# Side-chain substitutions in a minibinder for phosphopantetheine adenylyltransferase

The starting design is a 79-residue minibinder that rests mainly its third and fourth helices against the target, phosphopantetheine adenylyltransferase, an enzyme of coenzyme A biosynthesis. All structures and outcomes here are computed, and none is confirmed by experiment.

Target sequence: MTKLVGFYPGSFDPLTNGHLDVIERACKLVDTLVVAVGINAGKKTPLFAHSDRLEILEQVLGPVGKRTDTEFKIVDFSGLMVNAAREHGAKLIIRGLRDTTDYNYEMQMVGMNAQMAPDLQTVFLPSSPPVRHISATLVRQIAEMGGDISAFVPQIVLKALKSK

Starting design: MSMKDFFTDDEIKMLMSYLENGDFDDILEFLKKNIGDDLSIDEMKQFIKVLKRLPPEQGLKFIHAFFLEVDIYFIRGSH

This is the structural model for those sequences.
Amino acid sequence: MTKLVGFYPGSFDPLTNGHLDVIERACKLVDTLVVAVGINAGKKTPLFAHSDRLEILEQVLGPVGKRTDTEFKIVDFSGLMVNAAREHGAKLIIRGLRDTTDYNYEMQMVGMNAQMAPDLQTVFLPSSPPVRHISATLVRQIAEMGGDISAFVPQIVLKALKSK
Amino acid sequence: MSMKDFFTDDEIKMLMSYLENGDFDDILEFLKKNIGDDLSIDEMKQFIKVLKRLPPEQGLKFIHAFFLEVDIYFIRGSH
């Protein structure tokens, strides 16, 4: 029996309830889920430092792993996503879909990635209706303006934001 | 994010000219300038190999997809 490894890349800045929805649904598909945080080389100031994002994921996913039998590996990555996925032994790339705009751009990236790495399959998981409106970009904008993000993120994220 | 979220009209014309003429070294230089340290030069060359197999119009769509991927995973502030 071959263990199936999935790769879920993102910025997770911050981890949102939308990301959690995808992660929990992905646990039904794979034996191991590699949750991969992209190393930000851009000029934008992140809401959380890279090490804090990794720590938040570890704290949130520990309990999830206990109730789902899925092994989580939390890693960072740089470079092409297809190379990072292969490095961790993944055969599936997991992506969430919220709307038709996501679909159009995700299909373009799937086309490119299929040419670069035909051995990797991309699986799209549609966002559950209660979280479909949540994006990390919107959450960061609200937080930067001093707004209340408690409805959009796990409690650990709120606690981490207050101790900054 | 559309192509115009990443590229000016002049850049789109330039990239299309490079693709039509097979100026893949110029495309590589464009990637180096605009992507920086997120990818190695070898990884940019890996992508260029794919472009060489494509008609120019499809190549332009793939360049757009390449920048989408970088933006999504590394939160580049190009828009």

The binder's third helix lies along target L80, N83, Q115 and M116. Its fourth follows the target helix bearing Y105, M109 and M112, then reaches the strands around target P9 and F77.

## 1. D to Y at position 38

Binder D38, in a loop, only grazes target A41 and G79. What happens with tyrosine there?

The variant outperforms the start in silico by a wide margin and becomes the best design so far. The ring rests against target A41, probably burying surface that the short, charged aspartate cannot. Elsewhere, the backbone of binder H79 gains a hydrogen bond to target H19.

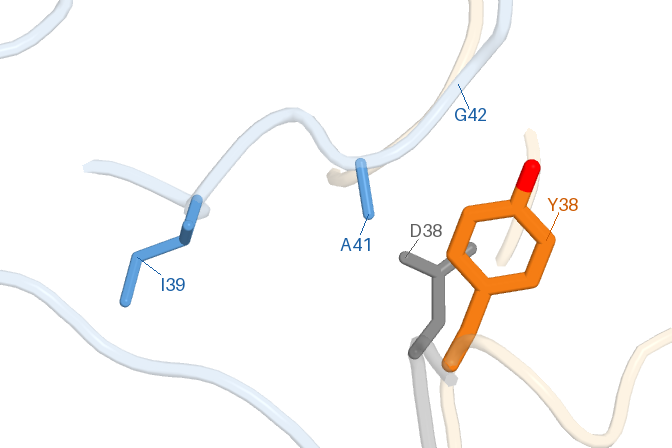
D to Y at position 38, with the old side chain gray, the new one orange, and target I39, A41 and G42 blue. The close-ups each come from a single predicted structure, whose polar contacts are dashed; some don't hold up in repeat predictions, and the text doesn't count them.

## 2. E to N at position 43

In the third helix, binder E43 lies against target G79 and L80 and hydrogen-bonds to N83 and the L80 backbone. How does asparagine compare?

The calculation disfavors it, so glutamate stays. Asparagine still touches target L80 but makes neither hydrogen bond, probably because it is too short.

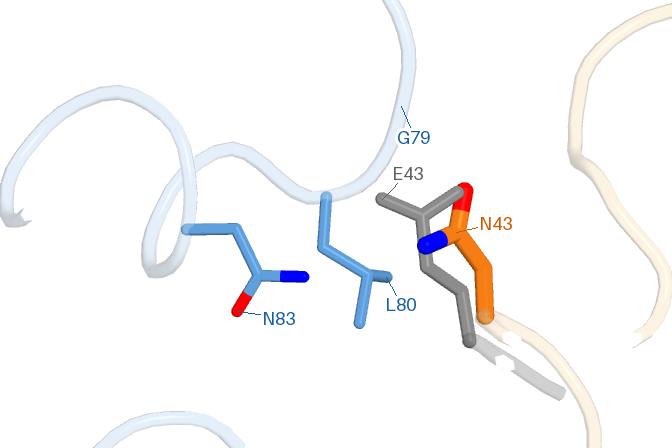
E to N at position 43, beside target G79, L80 and N83.

## 3. F to L at position 62

Binder F62, in the fourth helix, covers target G111, M112 and Q115. How does leucine fare?

It underperforms in silico and is dropped. Leucine meets target Q108 and M112 but leaves G111 and Q115. A flat ring may better cover the helix surface that glycine leaves exposed.

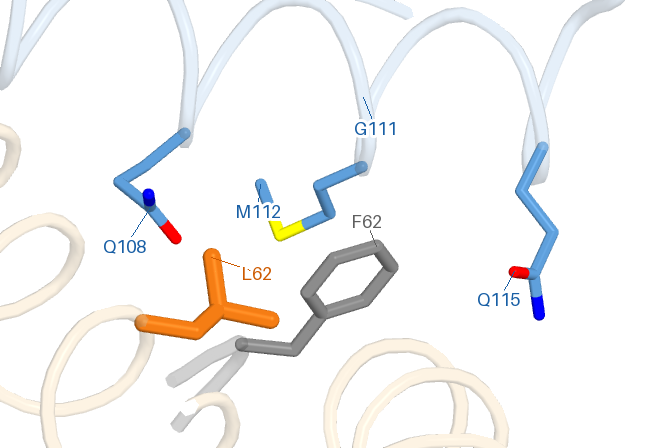
F to L at position 62, with target Q108, G111, M112 and Q115.

## 4. I to S at position 72

Further along that helix, binder I72 leans on target M109. What does a small, polar serine do?

The computed result is about the same, and isoleucine stays. Serine only skims target S11 and R95, suggesting that the isoleucine contact contributes little.

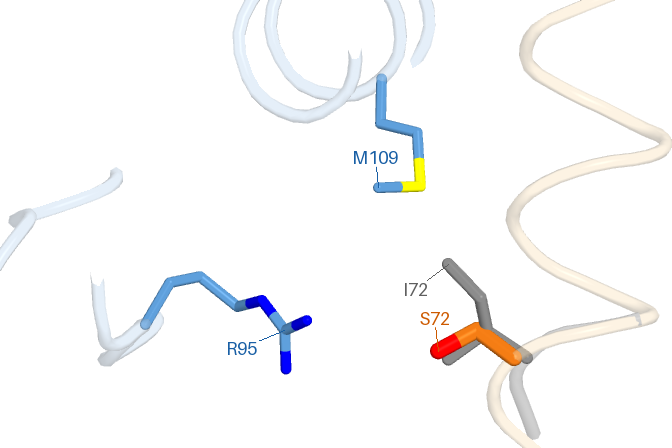
I to S at position 72, near target R95 and M109.

## 5. Q to H at position 46

Binder Q46, in the third helix, touches target L80 and hydrogen-bonds to N83. What if it becomes histidine?

The calculation finds little difference, so glutamine remains. Histidine trades both contacts for one with target M116, which may offset their loss.

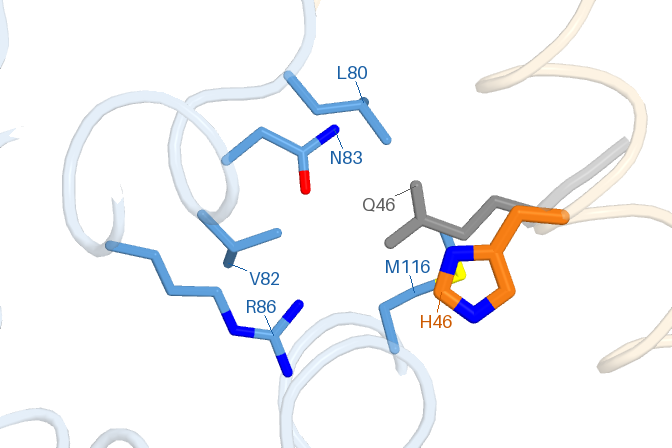
Q to H at position 46, among target L80, N83 and M116.

## 6. F to Y at position 62

The ring of binder F62 sits over target G111, M112 and Q115. What follows when tyrosine adds a hydroxyl?

The substitution is computed to be favorable and is carried forward. Tyrosine stays against target G111 and M112, leaves Q115, and hydrogen-bonds to the G111 backbone. That polar anchor plausibly explains the gain, although some hydrogen bonds elsewhere disappear.

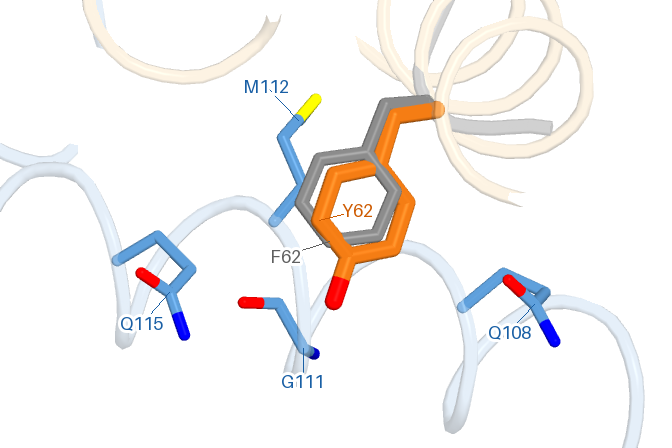
F to Y at position 62, with target Q108, G111, M112 and Q115.

## 7. V to Y at position 50

Binder V50, in the third helix, meets target Q115 and M116. How does tyrosine do in its place?

This variant underperforms the best design so far in silico, and valine is retained. Tyrosine touches the same residues, while binder R53 loses its hydrogen bond to target Q115. The bulky ring may disturb its neighbor, but contacts also form elsewhere, leaving the cause uncertain.

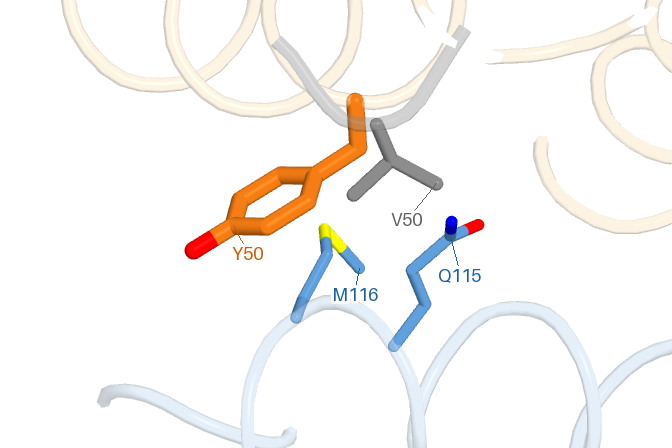
V to Y at position 50, beside target Q115 and M116.

## 8. F to L at position 66

From the fourth helix, binder F66 contacts target L80 and M112. What is the effect of leucine?

The calculation favors it, and it joins the best design so far. Leucine touches only target M112, yet hydrogen bonds form from binder E43 to target N83, from binder E69 to the target M81 backbone, and between the backbones of binder Y38 and target G79. The smaller side chain may let these polar groups settle closer.

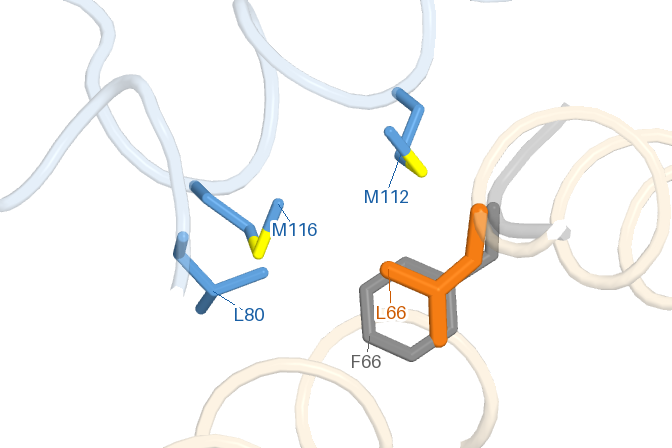
F to L at position 66, facing target L80, M112 and M116.

## 9. E to S at position 43

Binder E43 again hydrogen-bonds to both target N83 and the L80 backbone, while touching G79 and L80. What does serine change?

Serine is computed to be unfavorable and is not kept. Only the contact with target L80 survives at this position, and binder Y38 loses its backbone bond to target G79. Like asparagine, serine seems to lack the reach.

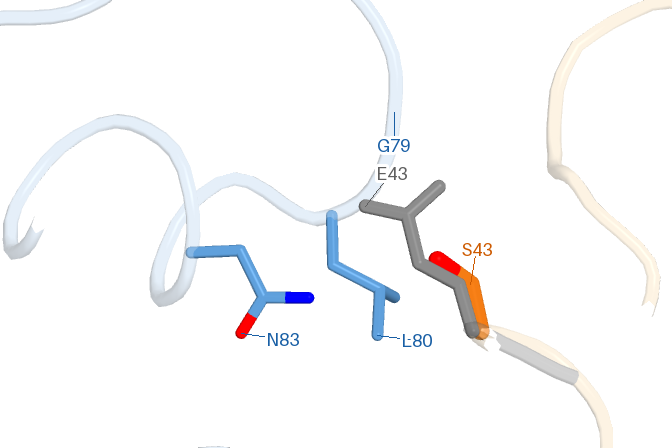
E to S at position 43, beside target G79, L80 and N83.

## 10. E to W at position 43

What if the same binder glutamate, set against target G79, L80 and N83, becomes tryptophan?

The calculation strongly disfavors this variant, and glutamate stays. The prediction cannot place the binder reliably, so the new contacts are unknown. A large ring probably crowds the site, and it cannot accept hydrogen bonds as a carboxylate does.

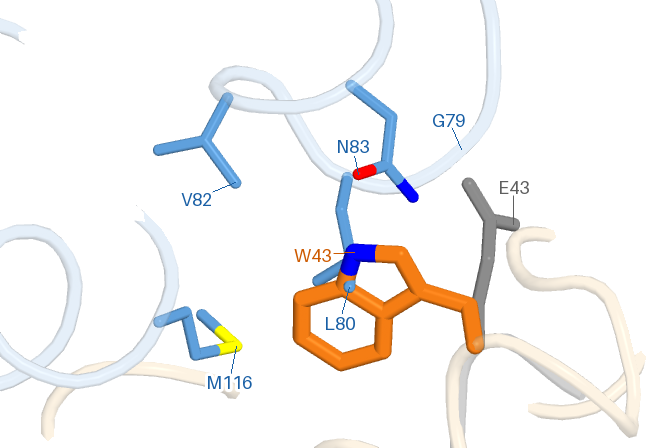
E to W at position 43, overlaid on the earlier design's pose, with target G79, L80 and N83.

## 11. Q to R at position 46

Binder Q46 still touches target L80 and bonds to N83. How does arginine compare?

It underperforms in silico and is set aside. Arginine hydrogen-bonds to target N83 and the M116 backbone, but brings its positive charge close to target R86. Repulsion may outweigh those bonds.

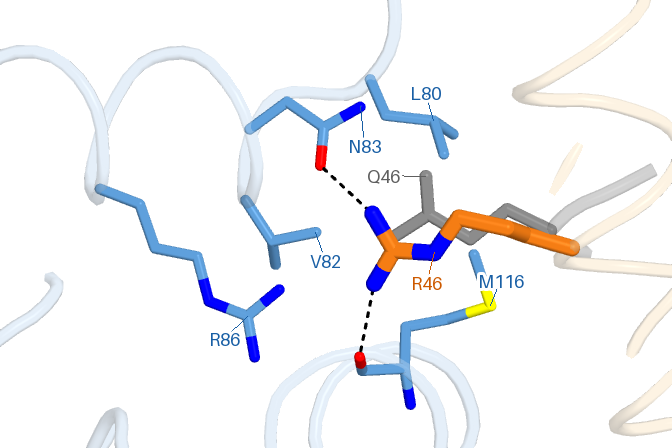
Q to R at position 46, among target N83, R86 and M116.

## 12. R to H at position 76

At the end of the fourth helix, binder R76 hydrogen-bonds through its backbone to target R140. What comes of histidine here?

The prediction is essentially unchanged, and arginine stays. Histidine adds a contact with target K44 and keeps the backbone bond, which presumably depends little on the side chain.

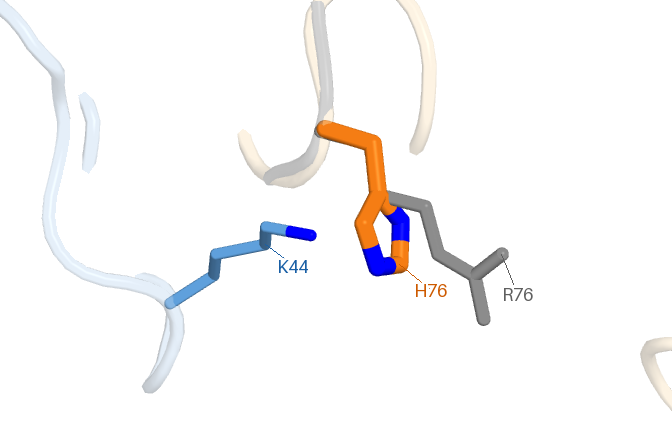
R to H at position 76, near target K44.

## 13. I to E at position 75

Binder I75, in the fourth helix, just brushes target N40. How does glutamate fare?

The two are computed to be about level, so isoleucine remains. Glutamate has only glancing contact with target N40, G42 and K43, suggesting a peripheral position. Some hydrogen bonds elsewhere vanish without evident cost.

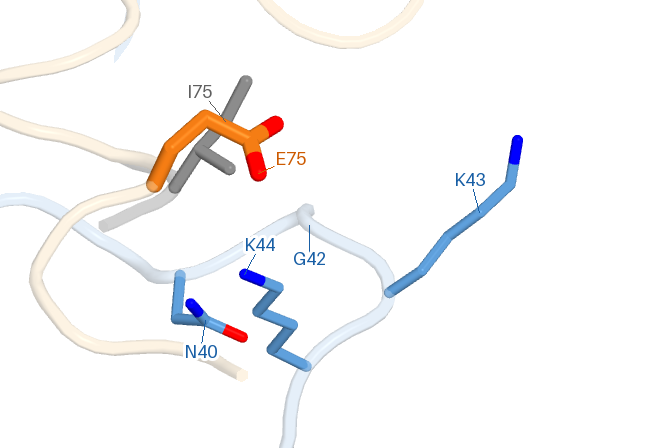
I to E at position 75, near target N40, G42, K43 and K44.

## 14. M to S at position 1

Binder M1, in the opening loop, makes a backbone hydrogen bond to target Y105. What happens with serine?

The calculation has no clear preference, and methionine is kept. Serine makes the same backbone bond, which probably explains the tolerance.

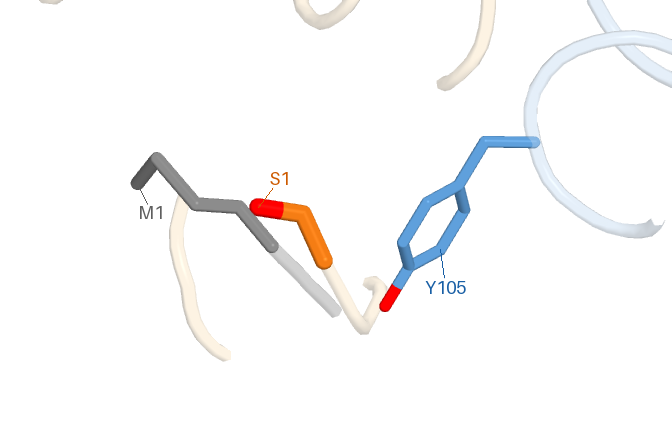
M to S at position 1, beside target Y105.

## 15. Q to M at position 46

What if methionine replaces binder Q46, which touches target L80 and hydrogen-bonds to N83?

The substitution is computed to be unfavorable, so glutamine stays. Methionine exchanges those contacts for one with target M116. Histidine makes the same trade without penalty, so these contacts alone do not explain the result.

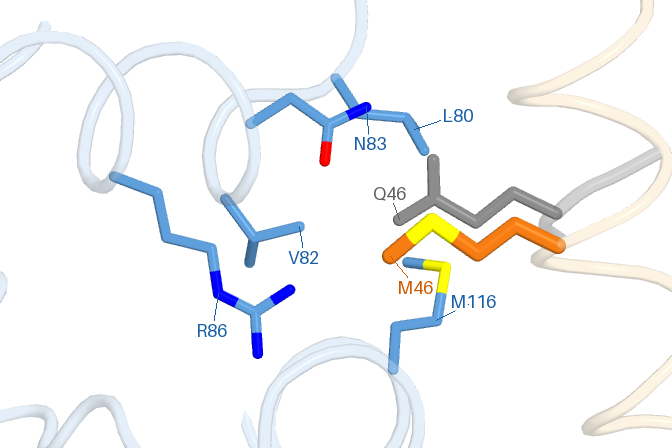
Q to M at position 46, among target L80, N83 and M116.

## The best design and what the target asks for

The best design overall combines D to Y at position 38, F to Y at position 62 and F to L at position 66. It far outperforms the start in silico, and its interface is predicted with confidence.

Final design: MSMKDFFTDDEIKMLMSYLENGDFDDILEFLKKNIGDYLSIDEMKQFIKVLKRLPPEQGLKYIHALFLEVDIYFIRGSH

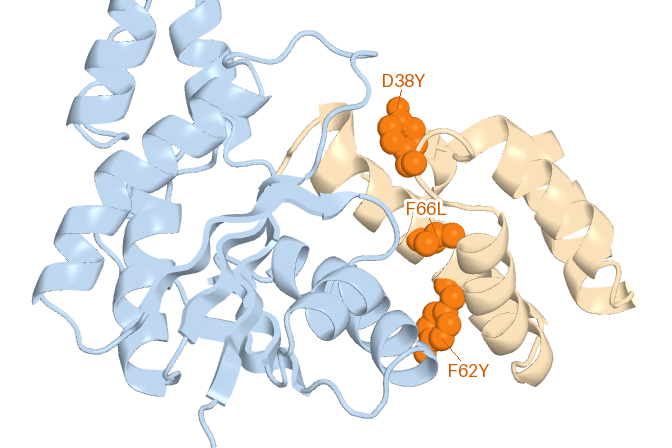
The final complex, with the target pale blue, the binder pale orange and the substituted side chains as orange spheres.

The predictions favor nonpolar cover over target M109, M112 and M116, bordered by hydrogen bonds. Binder F47, V50, A65, L66 and L68 supply much of that cover, while binder E69 bonds to target M81 and N113, and binder Y73 and F74 meet the strands. Of these positions, only 50 and 66 are varied here, and at both an aliphatic side chain is favored over the aromatic alternative.

Around this patch, the calculation favors tyrosine at binder position 38 against target A41, tyrosine at 62 to cover and bond to target G111, and glutamate at 43 to reach target N83 and the L80 backbone. Glutamine or histidine suits binder position 46, while positions 1, 72, 75 and 76 tolerate the substitutions tried.

On the binder, the predictions argue against short or very bulky side chains at 43, leucine at 62, tyrosine at 50, and either methionine or arginine at 46, where a positive charge sits close to target R86.